Side-chain swaps in a nanobody against the mannitol-specific enzyme IIA

The target is the bacterial mannitol-specific phosphotransferase enzyme IIA component.

Target sequence: MENIRIGLSSVSKEDAIRMAGQILVDSGYAGVEYIDAMLQREADLSTYIGNGTAIPHGVSEAKKAIIKTGICILQFPDGIDYGDEKVYLMIGIAGVGNEHLLILSNLAEILEDESKVLDLRTTTDIDFVYKQFTNQ

Starting nanobody, numbered sequentially along the chain: QVQLVESGGGMVQPGGSLRLSCAASGFDIILAHMSWVRRAPGKGPEWVSTIRALRGSTNYADSVKGRFTISRDNAKNTLYLQMNSLKPEDTALYYCAAHGGGSRFSHWGQGTQVTVSS

The predicted pose of the binder on its target:
Amino acid sequence: MENIRIGLSSVSKEDAIRMAGQILVDSGYAGVEYIDAMLQREADLSTYIGNGTAIPHGVSEAKKAIIKTGICILQFPDGIDYGDEKVYLMIGIAGVGNEHLLILSNLAEILEDESKVLDLRTTTDIDFVYKQFTNQ
Amino acid sequence: QVQLVESGGGMVQPGGSLRLSCAASGFDIILAHMSWVRRAPGKGPEWVSTIRALRGSTNYADSVKGRFTISRDNAKNTLYLQMNSLKPEDTALYYCAAHGGGSRFSHWGQGTQVTVSS
């Protein structure tokens, strides 16, 4: 629940990534050095994946900073600028090993569904968001 | 850092098959849009196929549709292109490319040569 933030005001891409990284750190998924690793990864190859969604995560060399696998979810109803695109749903990822791949597979199922993404980017119900990402 | 290394090219007769591989490092390929692009002798780059991040939905140039199949193995962090029913006009240097939210390919491999001739 604390890993989910909805109704966020638009900020710069970099500030949004810092916000996602700080949630991952505060939740015990990663050390603070992971935040800069997430910014570096976005600069190397954007994590925008289409359908108004981005998946910030750290460069491969920073996997040592990951304590346990986890995600955070940030909703920007008015969107944030990602170059020529807008992002309304940001999913920060701290991932290791096979758990990482399982989480990505579940995310793919959710994020491929345009109607689910529309619901997630517009909802004011934080429990709805929680249930979608925990498959409840 | 992002690195892409292609392999699997070679010489093959018309009607033959080849499977290209692209080993990726520095990122997880499930998290990027991955493409094959080819450059025939004396010509500019031609997009061949893309597999999208997460979803894994695929798209193909008309010239290869039905003959080529793009795929990936996320556990091996490797992209593939299965090329069947090869024709002389498929002769080209084949590149693996990664891209994010922008419209331009961000990273390229060195290419692997495919030559289709009798």

All structures and binding outcomes described here come from computation, and none has been measured.

The first variant combines p.Arg55Tyr in the binder's CDR2 loop with p.Ser106Lys in CDR3. It comes out level with the starting design in the prediction. Arg55 rests against target Glu112, while the tyrosine reaches target Leu111 as well. Ser106 only grazes target Leu45, whereas the lysine forms a salt bridge with target Asp44 and hydrogen bonds to the backbone there. These added contacts bring no net gain, and neither swap is kept.

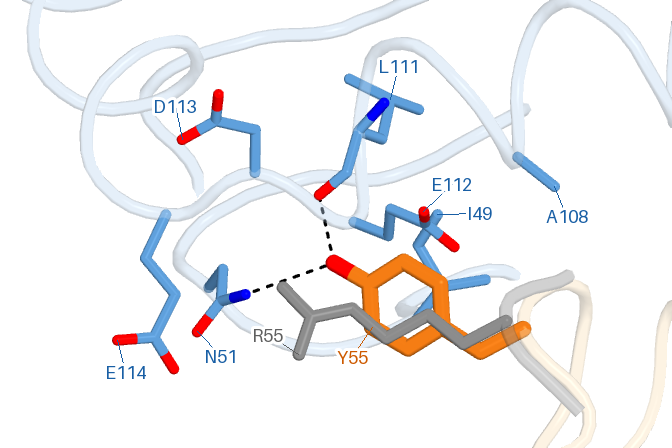
The p.Arg55Tyr swap near target Leu111 and Glu112, with the old side chain in gray, the new one in orange and target residues in blue. Throughout, dashed lines are the polar contacts of just the one model drawn; the discussion ignores those that don't recur across predictions.

Two neighboring CDR3 swaps, p.Gly100Ser and p.Gly101Ala, are together predicted to boost binding. The glycines make only faint contact with a target loop. Ser100 now lies against target Ser46, while Ala101 meets target Tyr48 and Ile49 and forms a backbone-to-backbone hydrogen bond with Tyr48. Small side chains may fill space here and make CDR3 less flexible, although the share of each swap is unknown. This variant becomes the best design so far.

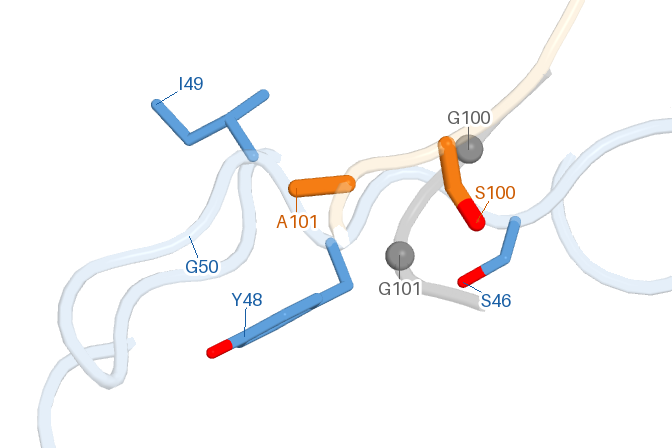
The p.Gly100Ser and p.Gly101Ala swaps beside target Ser46, Tyr48 and Ile49, with the old binder laid onto the new pose.

Adding p.His99Ala in CDR3 leaves predicted binding about the same. Both histidine and alanine just brush target Leu45, so the ring seems to contribute little directly. Elsewhere, CDR2 gains contacts with target Glu112, while binder contacts with target Ser60 and Leu104 are lost. The best design so far is unchanged.

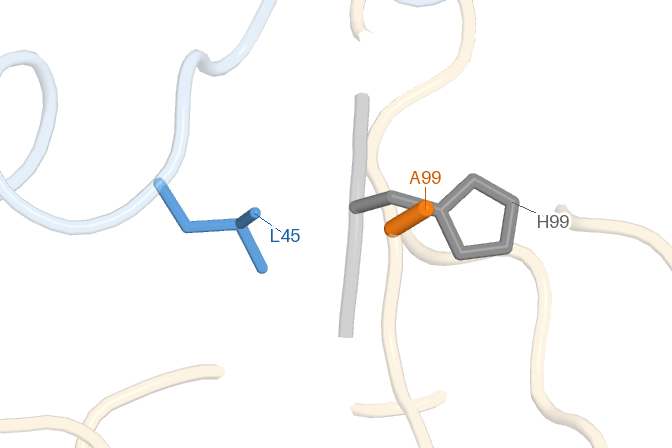
The p.His99Ala swap beside target Leu45.

With p.Ala53Asn in CDR2, the design comes out ahead in the prediction. Ala53 scarcely reaches target Ile49 and Glu112, but asparagine forms a hydrogen bond to the backbone of Ile49. Its amide plausibly fastens CDR2 to the same target loop that CDR3 engages. Nearby contacts also rearrange, with binder Leu31 exchanging target His57 for Ile49 and binder Asp28 settling against target Leu104. Asn53 is carried forward with Ser100 and Ala101.

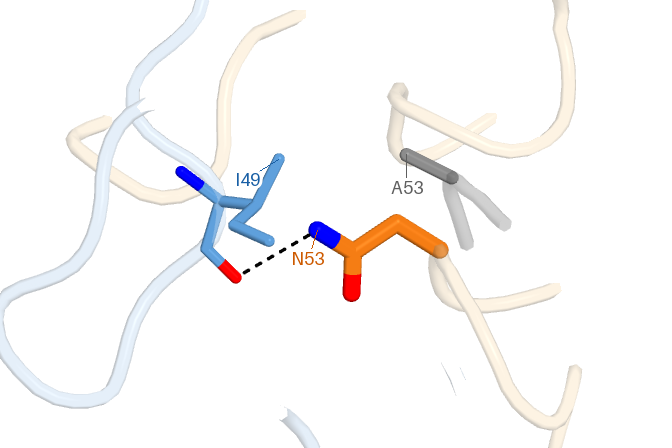
The p.Ala53Asn swap next to target Ile49.

In CDR1, p.Asp28Ser is predicted to diminish binding. Asp28 makes a hydrogen bond to target His100 and leans against target Leu104, both in a helix. Serine keeps only a slight touch with either. Although its hydroxyl can form hydrogen bonds, it is probably too short to replace the carboxylate here, and it also lacks the charge. Asp28 stays.

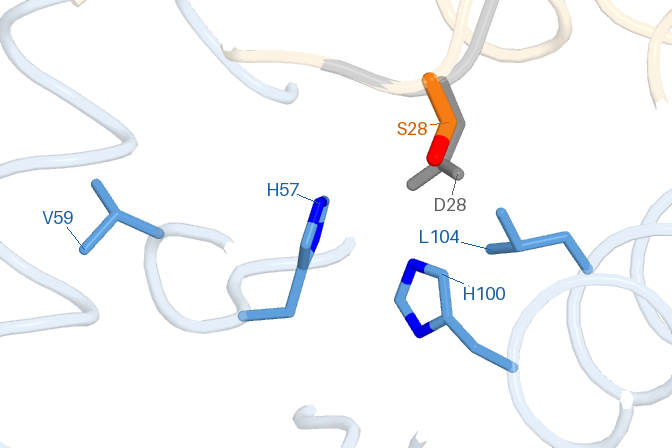
The p.Asp28Ser swap with target His57, Val59, His100 and Leu104.

The variant carrying p.Asn53Asp in CDR2 comes out far behind the best design so far in the prediction. The hydrogen bond to the backbone of target Ile49 disappears, and a negative charge now sits close to target Glu112. Aspartate has nearly the shape of asparagine, but its charged side chain cannot donate a hydrogen bond. Losing the donor and adding repulsion together offer a likely explanation, and Asn53 is retained.

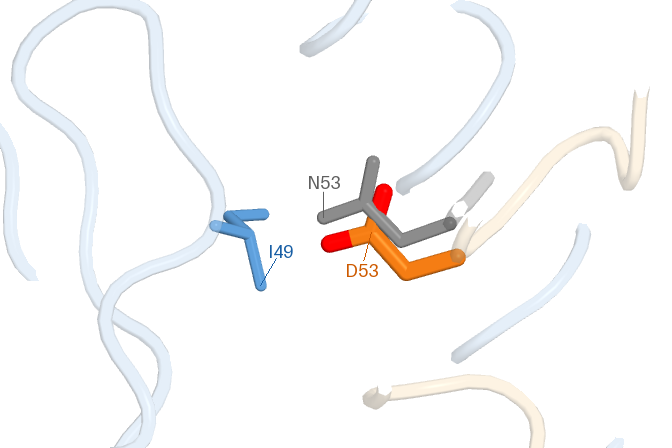
The p.Asn53Asp swap next to target Ile49.

Pairing p.Leu54Thr in CDR2 with p.Arg104Trp in CDR3 is predicted to diminish binding greatly. Threonine keeps the leucine's contacts with target Ile49, Ala108 and Glu112, and even adds a hydrogen bond to Glu112. Neither arginine nor tryptophan at binder position 104 touches the target consistently. The contacts therefore do not explain the loss. A smaller, more polar residue 54 may cover the nonpolar surface less well, or tryptophan may disturb CDR3. Both swaps are dropped.

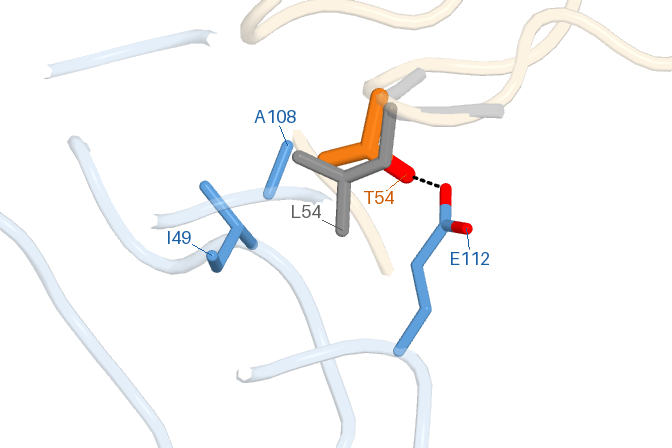
The p.Leu54Thr swap among target Ile49, Ala108 and Glu112.

Predicted binding holds steady with p.Arg55His in CDR2. Like arginine, histidine lies against target Glu112, and it also forms a hydrogen bond to that residue. Because histidine is mostly uncharged at neutral pH, this result suggests that a full positive charge is not essential at binder position 55. With no advantage to the swap, the design keeps Arg55.

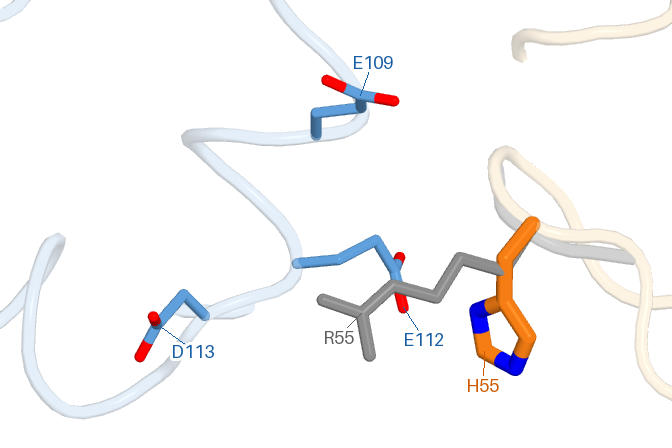
The p.Arg55His swap near target Glu109, Glu112 and Asp113.

A variant with two aromatic swaps in CDR1, p.Gly26Trp and p.Leu31Tyr, comes out behind in the prediction. Trp26 rests on target Val59 and Glu61, where glycine makes little contact. Tyr31 keeps the leucine's contacts with target Ile55 and Leu104 but trades target Ile49 for His57. Binder Asn53 and Leu54 also lose their hold on Ile49. Loosening three contacts with that one residue may outweigh the added aromatic surface, although neither swap can be blamed alone. Neither is kept.

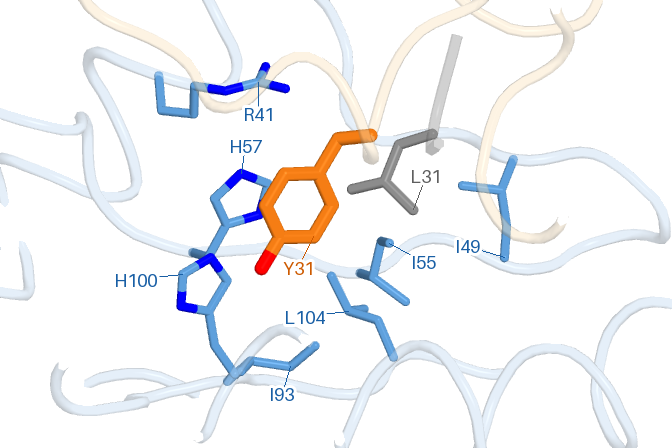
The p.Leu31Tyr swap amid target Ile49, Ile55, His57 and Leu104.

The CDR3 swap p.Ala101Pro ties with the best design so far in the prediction. Proline sits against target Tyr48 and Ile49 just as alanine does, so this spot appears to accept either compact nonpolar residue. Elsewhere, binder His107 loses contact with target Leu45, and the backbone of binder Arg55 gains a hydrogen bond to target Glu112. Ala101 remains.

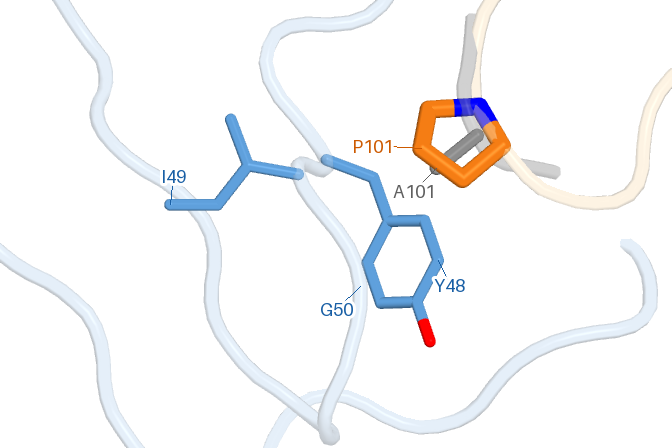
The p.Ala101Pro swap beside target Tyr48, Ile49 and Gly50.

Together, p.Arg55Ala in CDR2 and p.Gly102Ser in CDR3 are predicted to diminish binding. Ala55 makes a hydrogen bond to target Glu112 through its backbone, but the arginine's packing against that residue is gone. Ser102 fits against target Tyr48 and Glu85, whereas glycine only skims Glu85. Binder Leu31 also loses target Ile49. The lost packing may cost more than the serine supplies, and the pair is set aside.

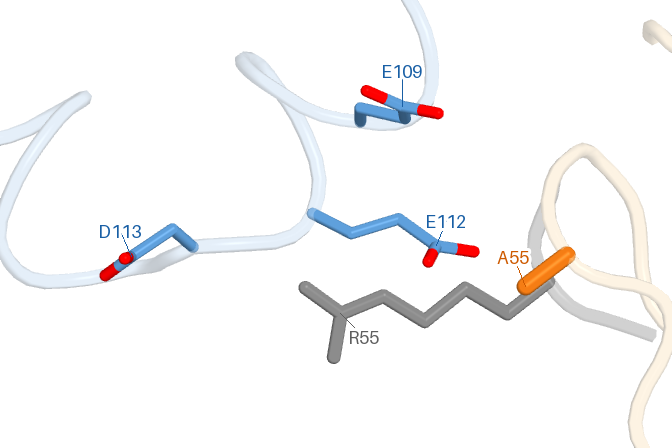
The p.Arg55Ala swap near target Glu109, Glu112 and Asp113.

Combining p.Arg55Gly in CDR2 with p.Phe105Leu in CDR3 puts the design far behind in the prediction. Gly55 holds target Glu112 only through a backbone hydrogen bond, and Leu105 grazes target Leu45, where phenylalanine has no lasting target contact. The whole binder shifts, separating its Leu31 from target Leu104, its Asn74 from target Leu101 and its Ala101 from target Tyr48. Glycine may loosen CDR2, or the missing phenylalanine ring may alter how CDR3 is supported. Neither swap is carried forward.

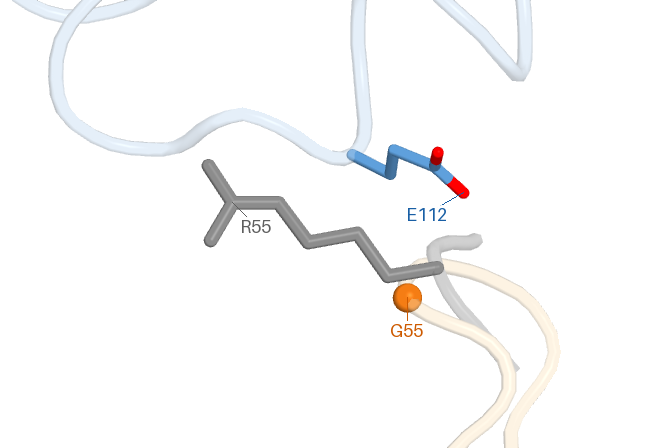
The p.Arg55Gly swap beside target Glu112, with the old binder superimposed on the new pose.

When p.Gly102Ser is paired with p.Phe105Pro, both in CDR3, predicted binding is essentially unchanged. Ser102 again meets target Tyr48 and Glu85, while binder residue 105 makes no consistent target contact before or after. Serine thus appears tolerable, which points toward p.Arg55Ala as the cause of the earlier pair's loss. That inference is tentative, because the serine is accompanied by another swap both times. The best design so far stands.

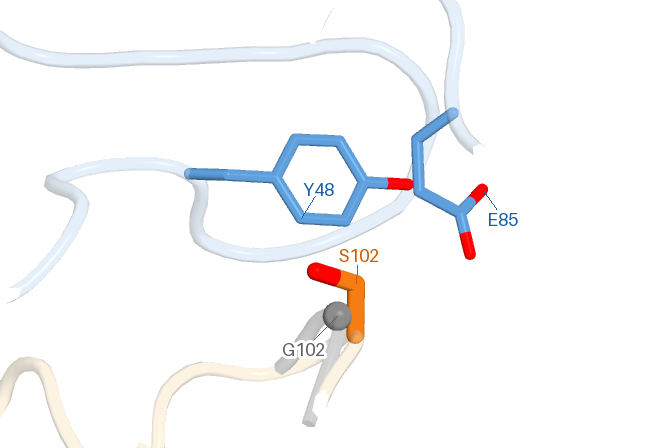
The p.Gly102Ser swap with target Tyr48 and Glu85.

Back in CDR2, p.Asn53Pro comes out behind in the prediction. Proline lies against target Ile49 but has no donor to replace the asparagine's hydrogen bond to the target backbone. Binder Leu31 and Leu54 both lose contact with Ile49 as well. Alanine, aspartate and proline all trail asparagine here, which supports the inference that a neutral side-chain donor suits this position. Asn53 stays.

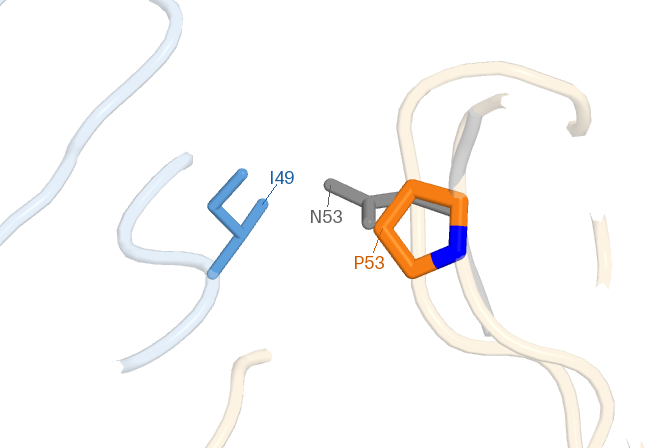
The p.Asn53Pro swap next to target Ile49, with the old binder overlaid on the new pose.

The CDR3 swap p.His99Ala, now made in a design containing Asn53, is predicted to boost binding. Once more, both side chains only brush target Leu45, and the contacts offer no explanation for the gain. The same swap is neutral alongside Ala53, so its effect may depend on how the loops sit together, or the difference may reflect variation between predictions. Ala99 joins the best design so far.

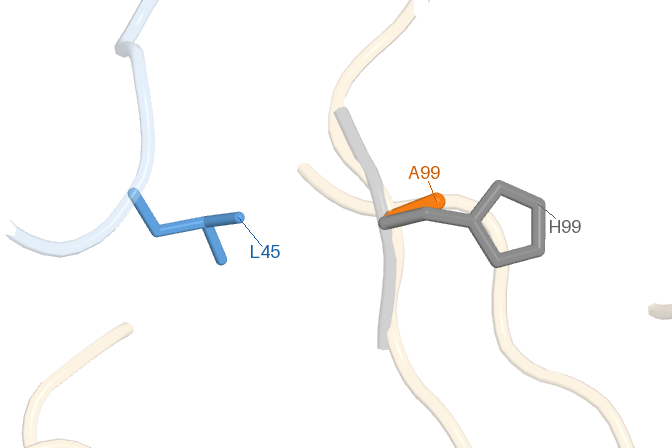
The p.His99Ala swap shown with target Leu45.

The CDR1 variant p.Phe27Gln comes out far behind in the prediction. Phe27 rests against target Leu45. Glutamine still reaches that residue and adds target Arg41, while binder Val2 and His107 gain hydrogen bonds to target Asp44. The contacts alone do not account for the drop. An aromatic ring probably covers a leucine better than a polar amide does, and it may also support the shape of CDR1. Phe27 is retained.

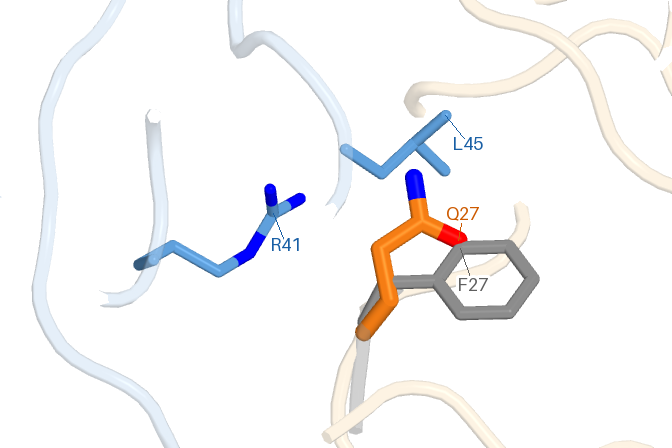
The p.Phe27Gln swap beside target Arg41 and Leu45.

Also in CDR1, p.Ile30Thr together with p.Ala32Met is predicted to diminish binding sharply. Ile30 sits against target Leu104, which the smaller, more polar threonine hardly reaches. Met32 makes fuller contact with target Leu45 than alanine does. Lost hydrophobic contact with the helix could be responsible, as could crowding by methionine, and this variant cannot distinguish the two. Both swaps are discarded.

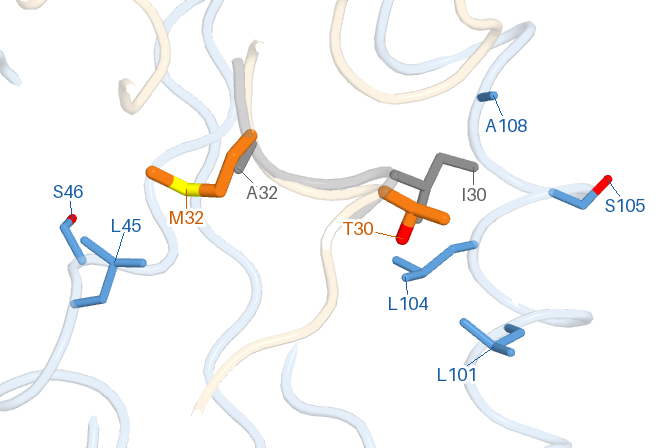
The p.Ile30Thr and p.Ala32Met swaps near target Leu45, Ser46, Leu101 and Leu104.

The best design overall carries p.Ala53Asn, p.His99Ala, p.Gly100Ser and p.Gly101Ala. It comes out far ahead of the starting design in the prediction, and its interface is modelled with moderate confidence.

Final sequence: QVQLVESGGGMVQPGGSLRLSCAASGFDIILAHMSWVRRAPGKGPEWVSTIRNLRGSTNYADSVKGRFTISRDNAKNTLYLQMNSLKPEDTALYYCAAASAGSRFSHWGQGTQVTVSS

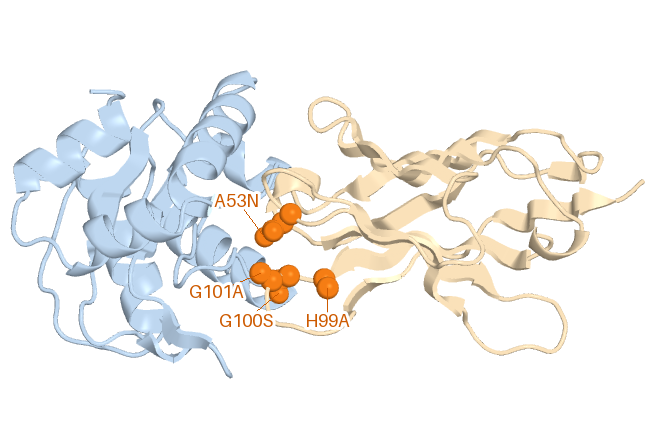
The whole final complex, with the target in pale blue, the binder in pale orange and the side chains that differ from the start as orange spheres.

The predictions favor a binder that holds both the target loop from Leu45 to Ile49 and the helical surface from His100 to Glu112. At the loop, they favor an aromatic binder Phe27 against target Leu45, and a neutral donor, binder Asn53, bonded to the backbone of target Ile49. In CDR3 they favor small side chains, with Ser100 and Ala101 as a pair against target Ser46, Tyr48 and Ile49. Proline is tolerated at binder position 101, and Ala99 is preferred in the design containing Asn53, for reasons that remain unclear.

Along the helical surface, the predictions favor binder Asp28 as a partner for target His100. The binder's aliphatic Ile30, Leu31 and Leu54 together cover target Ile49, Ile55, Leu104 and Ala108, though the case for keeping each comes only from paired swaps. Binder position 55 appears to suit a side chain large enough to lie against target Glu112. Histidine serves about as well as arginine, which forms salt bridges with target Glu109 and Glu112 in the final model.

The predictions argue against a negative charge at binder position 53, a short serine at 28 and a polar glutamine at 27. Less certainly, they disfavor threonine at 30 or 54, added aromatic bulk at 26 and 31 together, and alanine or glycine at 55. Across these variants, preserving nonpolar packing and well-placed hydrogen bonds is a better guide to predicted binding than simply adding contacts.